Engineer: The starting design is an 87-residue minibinder against bacterial CutA, a divalent-cation tolerance protein.

Target: MSQERTAVVVLTTVADEETGDRIARTLVEEHLAACVSRTKVRSTYRWRGKLEDDSEALLVIKSFEDLCPRLERRLAELSSYEVPEFIVLDARGVGASYLAWMSESCPPRA

Starting binder: SRKEERRRRNEVLLERLREIREATRERDPEEYRRVKKVYALLRAANVLGEIDADMVRRALRKNEDASEEFREVLREMLRVNEEFDRQ

Computed backbone of the complex, before any changes:
Amino acid sequence: MSQERTAVVVLTTVADEETGDRIARTLVEEHLAACVSRTKVRSTYRWRGKLEDDSEALLVIKSFEDLCPRLERRLAELSSYEVPEFIVLDARGVGASYLAWMSESCPPRA
Amino acid sequence: SRKEERRRRNEVLLERLREIREATRERDPEEYRRVKKVYALLRAANVLGEIDADMVRRALRKNEDASEEFREVLREMLRVNEEFDRQ
């Protein structure tokens, strides 16, 4: 039987880089992500009828589809946002060595 | 438990910070940005059981020009966490 897992990239934003650092560390320590890359972004959006322009931190989370329910729940617990961003992108292709490393870093839930 | 009481005590004060964040969103964008960052940090730390007096003290130092309403909540939060840190 195949033990294939679907690798995903999850995009979420948090209020600033310091919070992003703390959340990223937590996700990796709890084996919910293999890697969390971060960058500063500016976001323009409408919230409660008003146009907003915010500076935030974007988290690029490398993980697996099977972990997404736990990952989403954990991010909702940690996020200061009422509606946290949670966008899952399937990885169409992942280098074999990198995929193996990802799987070792965040194994499926037992 | 003592950890749950600490978390609960901080949650009351965090809700006050959330209210200040929302009240300043339109009226005072600079203050909104200050409160937004501090609220996000302290909320995540409280959920993780990682909040302590030093973290709150640093937030006060980084926001010495912030509104008195915001700073007063941080001072109260500092007193709470100093109490728990000493015990």

How does it sit?

Analyst: Its second helix lies along target Thr19, Arg22 and Leu78, with binder Lys36 salt-bridging target Asp54. From its first helix, Arg18 and Arg21 pair with target Glu82. All structures and binding outcomes here are computed, not measured.

Engineer: Does R21M/E22A make it bind better?

Analyst: No, predicted binding stays about the same. Binder Arg21 gives up its bonds to target Glu82 and Ser80, while Ala22 removes a negative charge near Glu82. The effects may cancel. The start remains the working design.

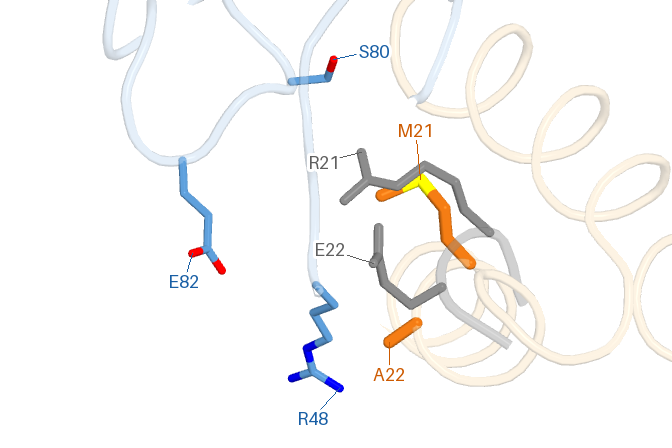
R21M/E22A near target Ser80 and Glu82, with old side chains gray, new ones orange and target residues blue. Dashes in these pictures mark polar contacts in a single prediction; the discussion ignores those that don't recur across predictions.

Engineer: Would A40D/L41A/V47R bind any differently?

Analyst: Yes, far more weakly in the prediction, with no reliable placement. Binder Ala40, Leu41 and Val47 rest against target Thr19, Glu18 and Glu77/Leu78 respectively. Adding charges and trimming the leucine probably spoils that nonpolar face.

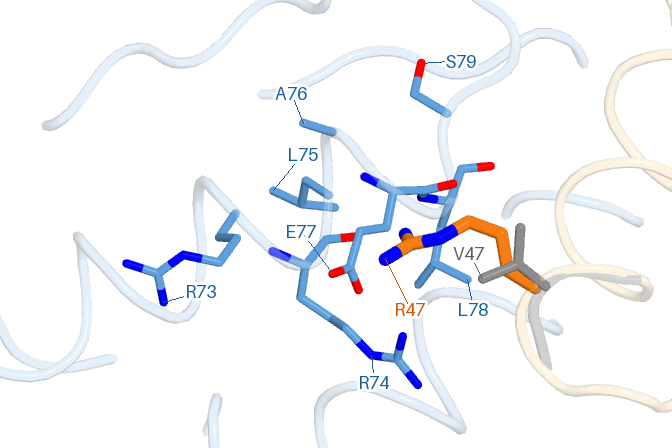
V47R overlaid on the working design's pose, near target Glu77 and Leu78.

Engineer: Does K36R/K37L cost us anything?

Analyst: Yes, much of the predicted binding, and the pose becomes uncertain. Binder Lys36 bonds to target Asp54 and Ser55, and Lys37 lies against target Asp16. Arginine's broader tip may fit poorly, and leucine removes a positive charge beside an acid.

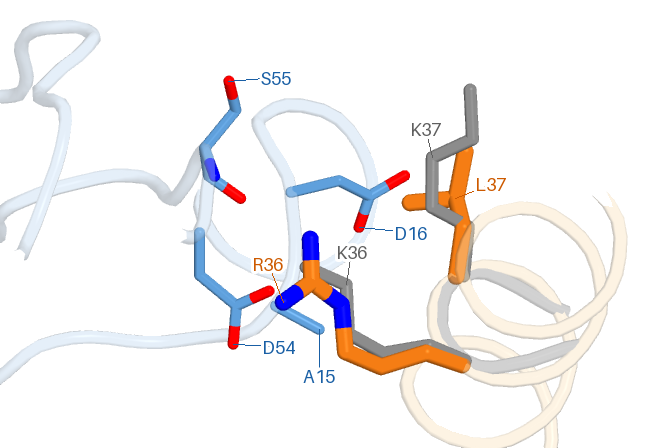
K36R/K37L overlaid on the working design's pose, near target Asp16, Asp54 and Ser55.

Engineer: Will V47E/L48Q engage the target more strongly?

Analyst: No, it is predicted to engage far less strongly, without a settled pose. Both original side chains cover target Leu78. Polar replacements likely suit it poorly, and Glu47 would also face target Glu77.

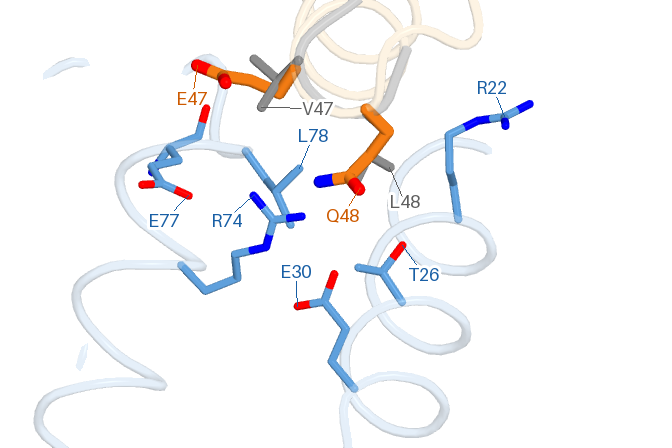
V47E/L48Q overlaid on the working design's pose, near target Glu77 and Leu78.

Engineer: Does Y39F/R43N improve binding?

Analyst: No, modelled binding is worse. Binder Phe39 keeps the tyrosine's contact with target Ser80, but Asn43 loses arginine's hydrogen bonds to the backbone of target Glu77 and Ser79. Its shorter reach is the likelier cause.

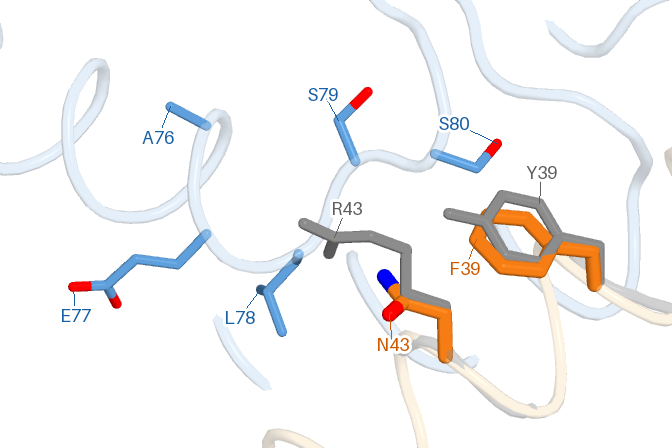
Y39F/R43N beside target Glu77, Ser79 and Ser80.

Engineer: Would Y39K/A45E change anything?

Analyst: Yes, predicted binding is far weaker, with no dependable pose. Lysine replaces the ring lying on target Ser80, while glutamate replaces an alanine that grazes target Arg22. Losing the ring may hurt, but this mutant cannot separate the two.

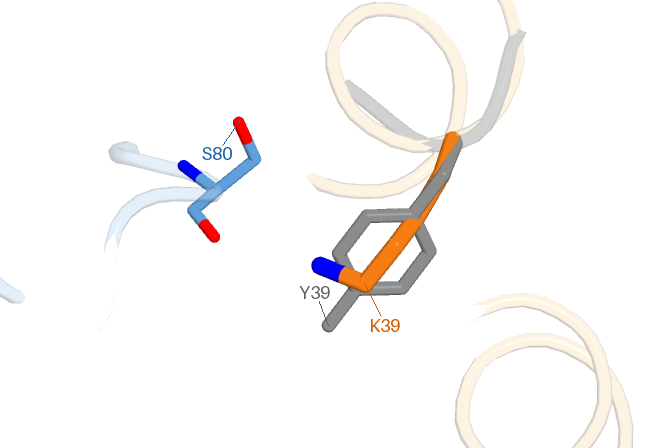
Y39K overlaid on the working design's pose, near target Ser80.

Engineer: Is there a cost to K3R/L48R/E50R?

Analyst: Yes, a large predicted loss, and no clear docking. Binder position 3 has no steady contact, but Leu48 lies against target Arg22 and Glu50 salt-bridges it. Two arginines there would probably repel it.

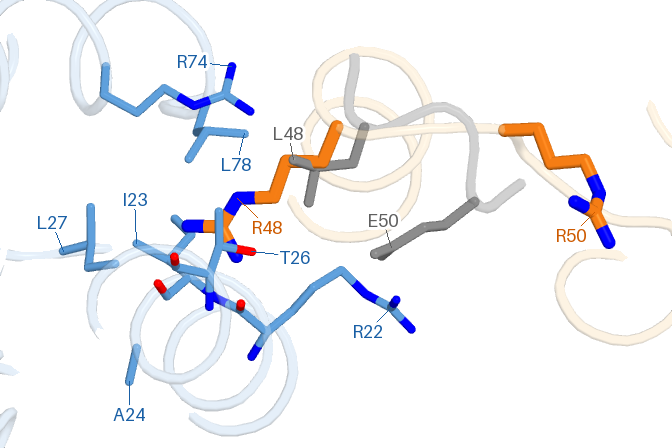
L48R/E50R overlaid on the working design's pose, near target Arg22, Thr26 and Leu78.

Engineer: Will Y32R/K36S strengthen the grip?

Analyst: No, the computed grip is far weaker and the placement unreliable. Binder Tyr32 only brushes target Asp54, whereas Lys36 salt-bridges it. Serine lacks lysine's charge and reach, and Arg32 apparently cannot compensate.

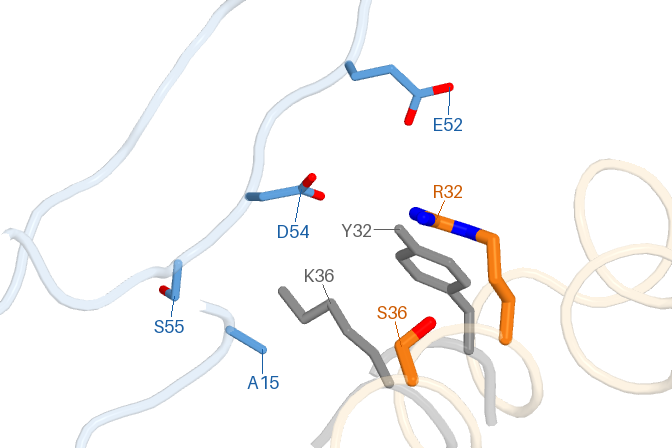
Y32R/K36S near target Ala15, Asp54 and Ser55.

Engineer: Does R21S/L48A bind better?

Analyst: No, far worse by prediction, with no firm pose. An earlier mutant tolerates losing binder Arg21, so suspicion falls on Ala48, probably too small to cover target Arg22, Thr26 and Leu78 as leucine does.

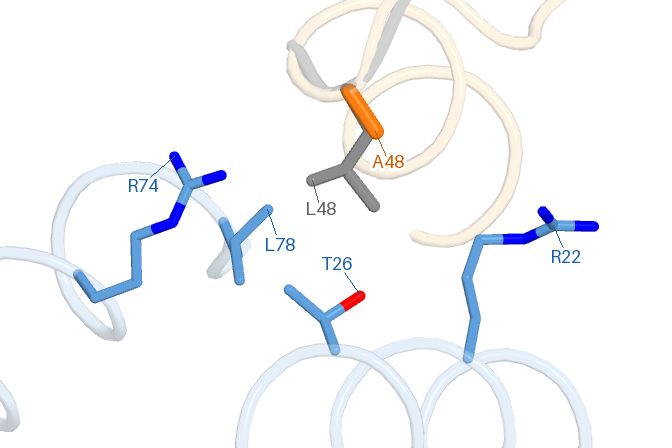
L48A overlaid on the working design's pose, near target Arg22, Thr26 and Leu78.

Engineer: Would R43K/A44V bind differently?

Analyst: Yes, it is predicted to bind more strongly, and becomes the working design. Binder Ala44 hardly reaches the target, whereas Val44 nestles against target Arg22, Ile23 and Leu78. Lys43 keeps the backbone bond to target Ser79 but drops that to Glu77. Binder Leu41 takes over from Leu48 against target Arg22. Fuller nonpolar packing plausibly explains the gain, though neither replacement appears alone.

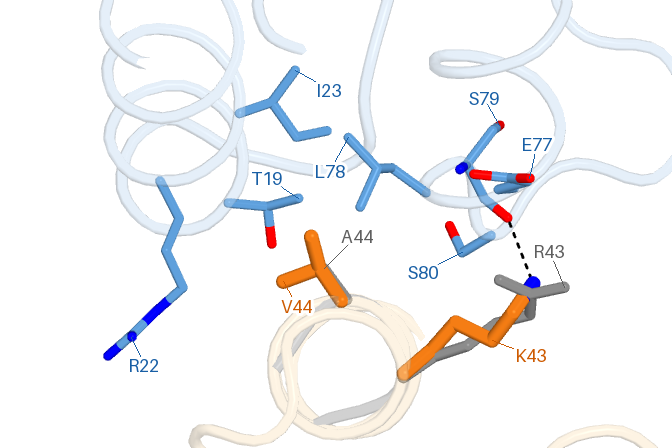
R43K/A44V beside target Arg22, Ile23, Leu78 and Ser79.

Engineer: Does R25E/K36R cost binding?

Analyst: Yes, the predicted loss is large. Binder Glu25 gives up arginine's packing on target Trp47 and Glu52. Arg36 keeps lysine's charge yet loses its bonds to target Asp54 and Ser55, suggesting that shape matters there. Binder Arg18's salt bridge to target Glu82 also disappears.

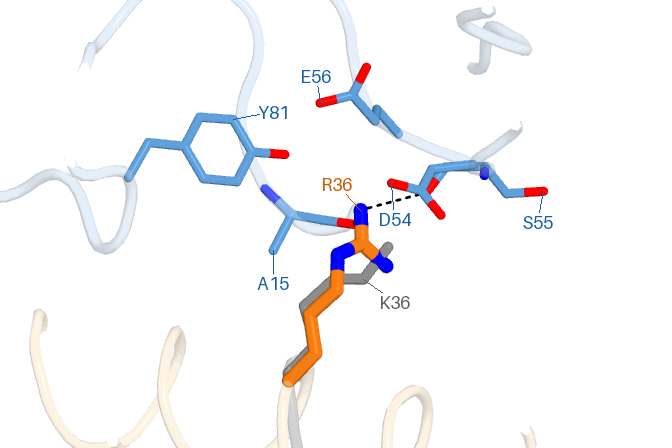
K36R beside target Ala15, Asp54 and Ser55.

Engineer: Will E26N/E31L/A45E engage more strongly?

Analyst: Yes, far more strongly in the prediction, making this the working design. Binder Asn26 trades contact with target Lys50 for a hydrogen bond to target Glu52, which a glutamate would tend to repel. Binder Glu45 salt-bridges target Arg22, and binder Tyr32 now hydrogen-bonds to target Asp54. Leu31 makes no steady contact. The credit cannot be divided, but A45E also appears in the weak Y39K mutant, so its partners or background evidently matter.

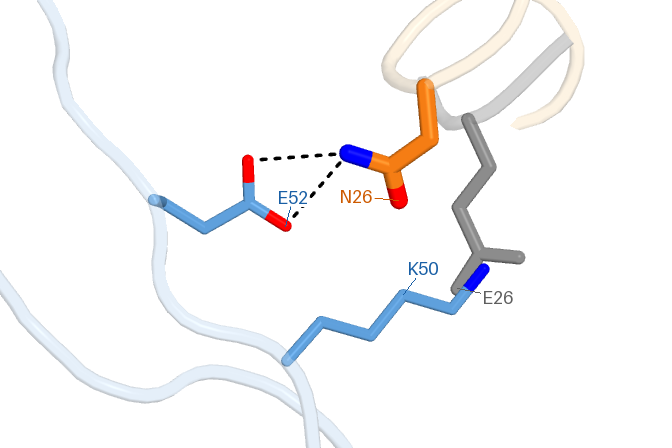
E26N beside target Lys50 and Glu52.

Engineer: Does Y32W/K37I/A40M help?

Analyst: No, predicted binding is far worse, with no trustworthy pose. The binder loses the tyrosine hydroxyl available to target Asp54 and the positive charge beside target Asp16. Methionine may also crowd target Thr19, where alanine fits closely.

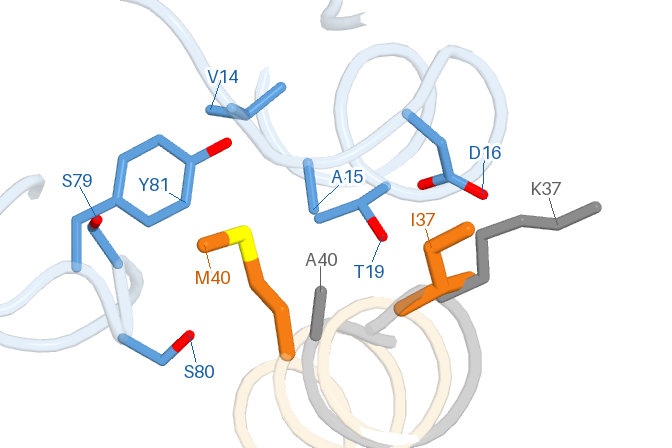
K37I/A40M overlaid on the working design's pose, near target Asp16 and Thr19.

Engineer: Would E22R/E50R make a difference?

Analyst: Yes, modelled binding is far weaker. The binder's new Arg22 finds no steady partner, while its Arg50 sits near the target's Arg22. That repulsion may shift the helix, since binder Tyr32 loses target Asp54 and binder Leu41 loses its backbone bond to target Thr19.

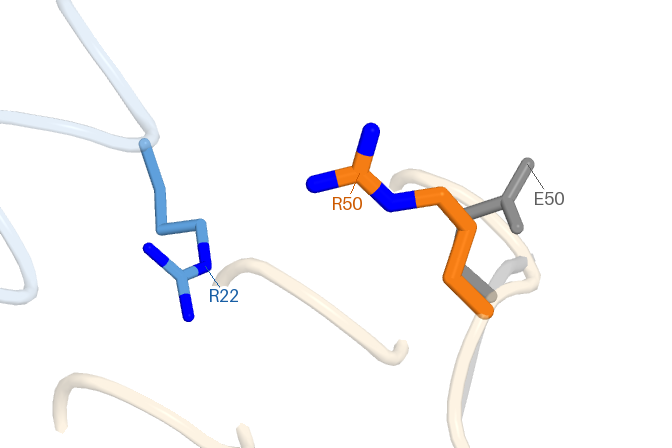
E50R beside target Arg22.

Engineer: Do we lose anything with R18F/K43F/E50Q?

Analyst: Yes, predicted binding falls. Binder Phe18 touches target Glu82 without a salt bridge. Phe43 lies across target Leu78, Ser79 and Ser80 but loses the backbone hydrogen bond, and Gln50 remains peripheral. Packing seems a poor substitute for those polar bonds.

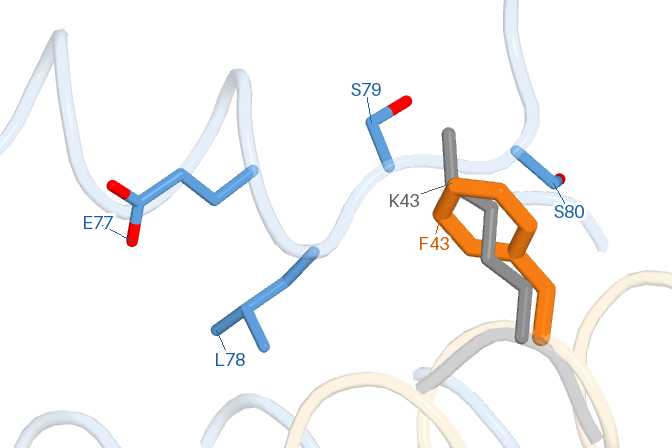
K43F beside target Leu78, Ser79 and Ser80.

Engineer: Will A40S/E45W/L48Q hold the target more tightly?

Analyst: No, it is expected to hold far less tightly. Binder Ser40 gains a hydrogen bond to target Ser80, and Gln48 bonds to target Arg22 and Thr26. However, Trp45 forfeits the salt bridge to target Arg22, and binder Leu41 loses its bond to target Thr19. The new bonds may not repay those losses or the burial of polar groups.

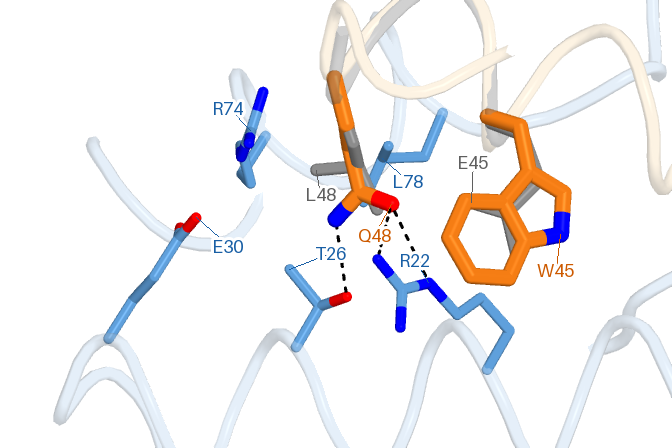
E45W/L48Q beside target Arg22, Thr26 and Leu78.

Engineer: Which design comes out best?

Analyst: The one carrying E26N/E31L/R43K/A44V/A45E, predicted to bind far better than the start, with a confidently modelled interface.

Final binder: SRKEERRRRNEVLLERLREIREATRNRDPELYRRVKKVYALLKVENVLGEIDADMVRRALRKNEDASEEFREVLREMLRVNEEFDRQ

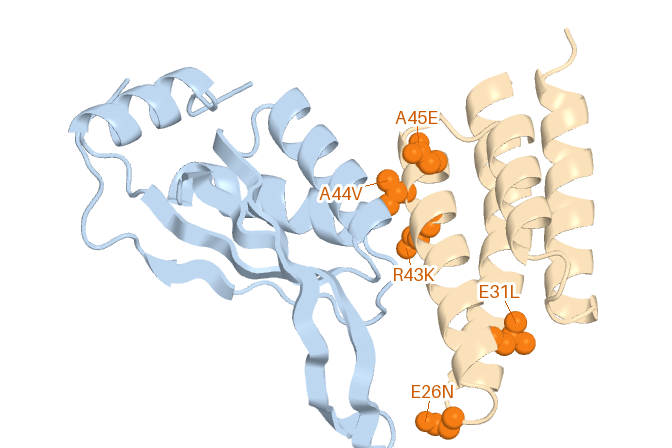
The final complex, with the target pale blue, the binder pale orange and side chains that differ from the start as orange spheres.

Engineer: So what does this target want?

Analyst: The predictions favor a nonpolar binder face: small Ala40 against target Thr19, Leu41 against Glu18, Val44 against Ile23, and Val44, Val47 and Leu48 around Leu78. Binder Tyr39 supplies a ring against target Ser80.

Around that face they favor matched polar partners. Binder Lys36 and Tyr32 meet target Asp54, Lys37 meets Asp16, Arg18 meets Glu82, and Glu45 meets Arg22. Binder Asn26 bonds to target Glu52, and a long, positive side chain at binder position 43 reaches the backbone of target Ser79.

They disfavor polar or undersized replacements in the nonpolar face, positive charges facing target Arg22, and replacing binder Lys36, even with arginine. Every mutant combines replacements, so these single-position preferences remain inferences.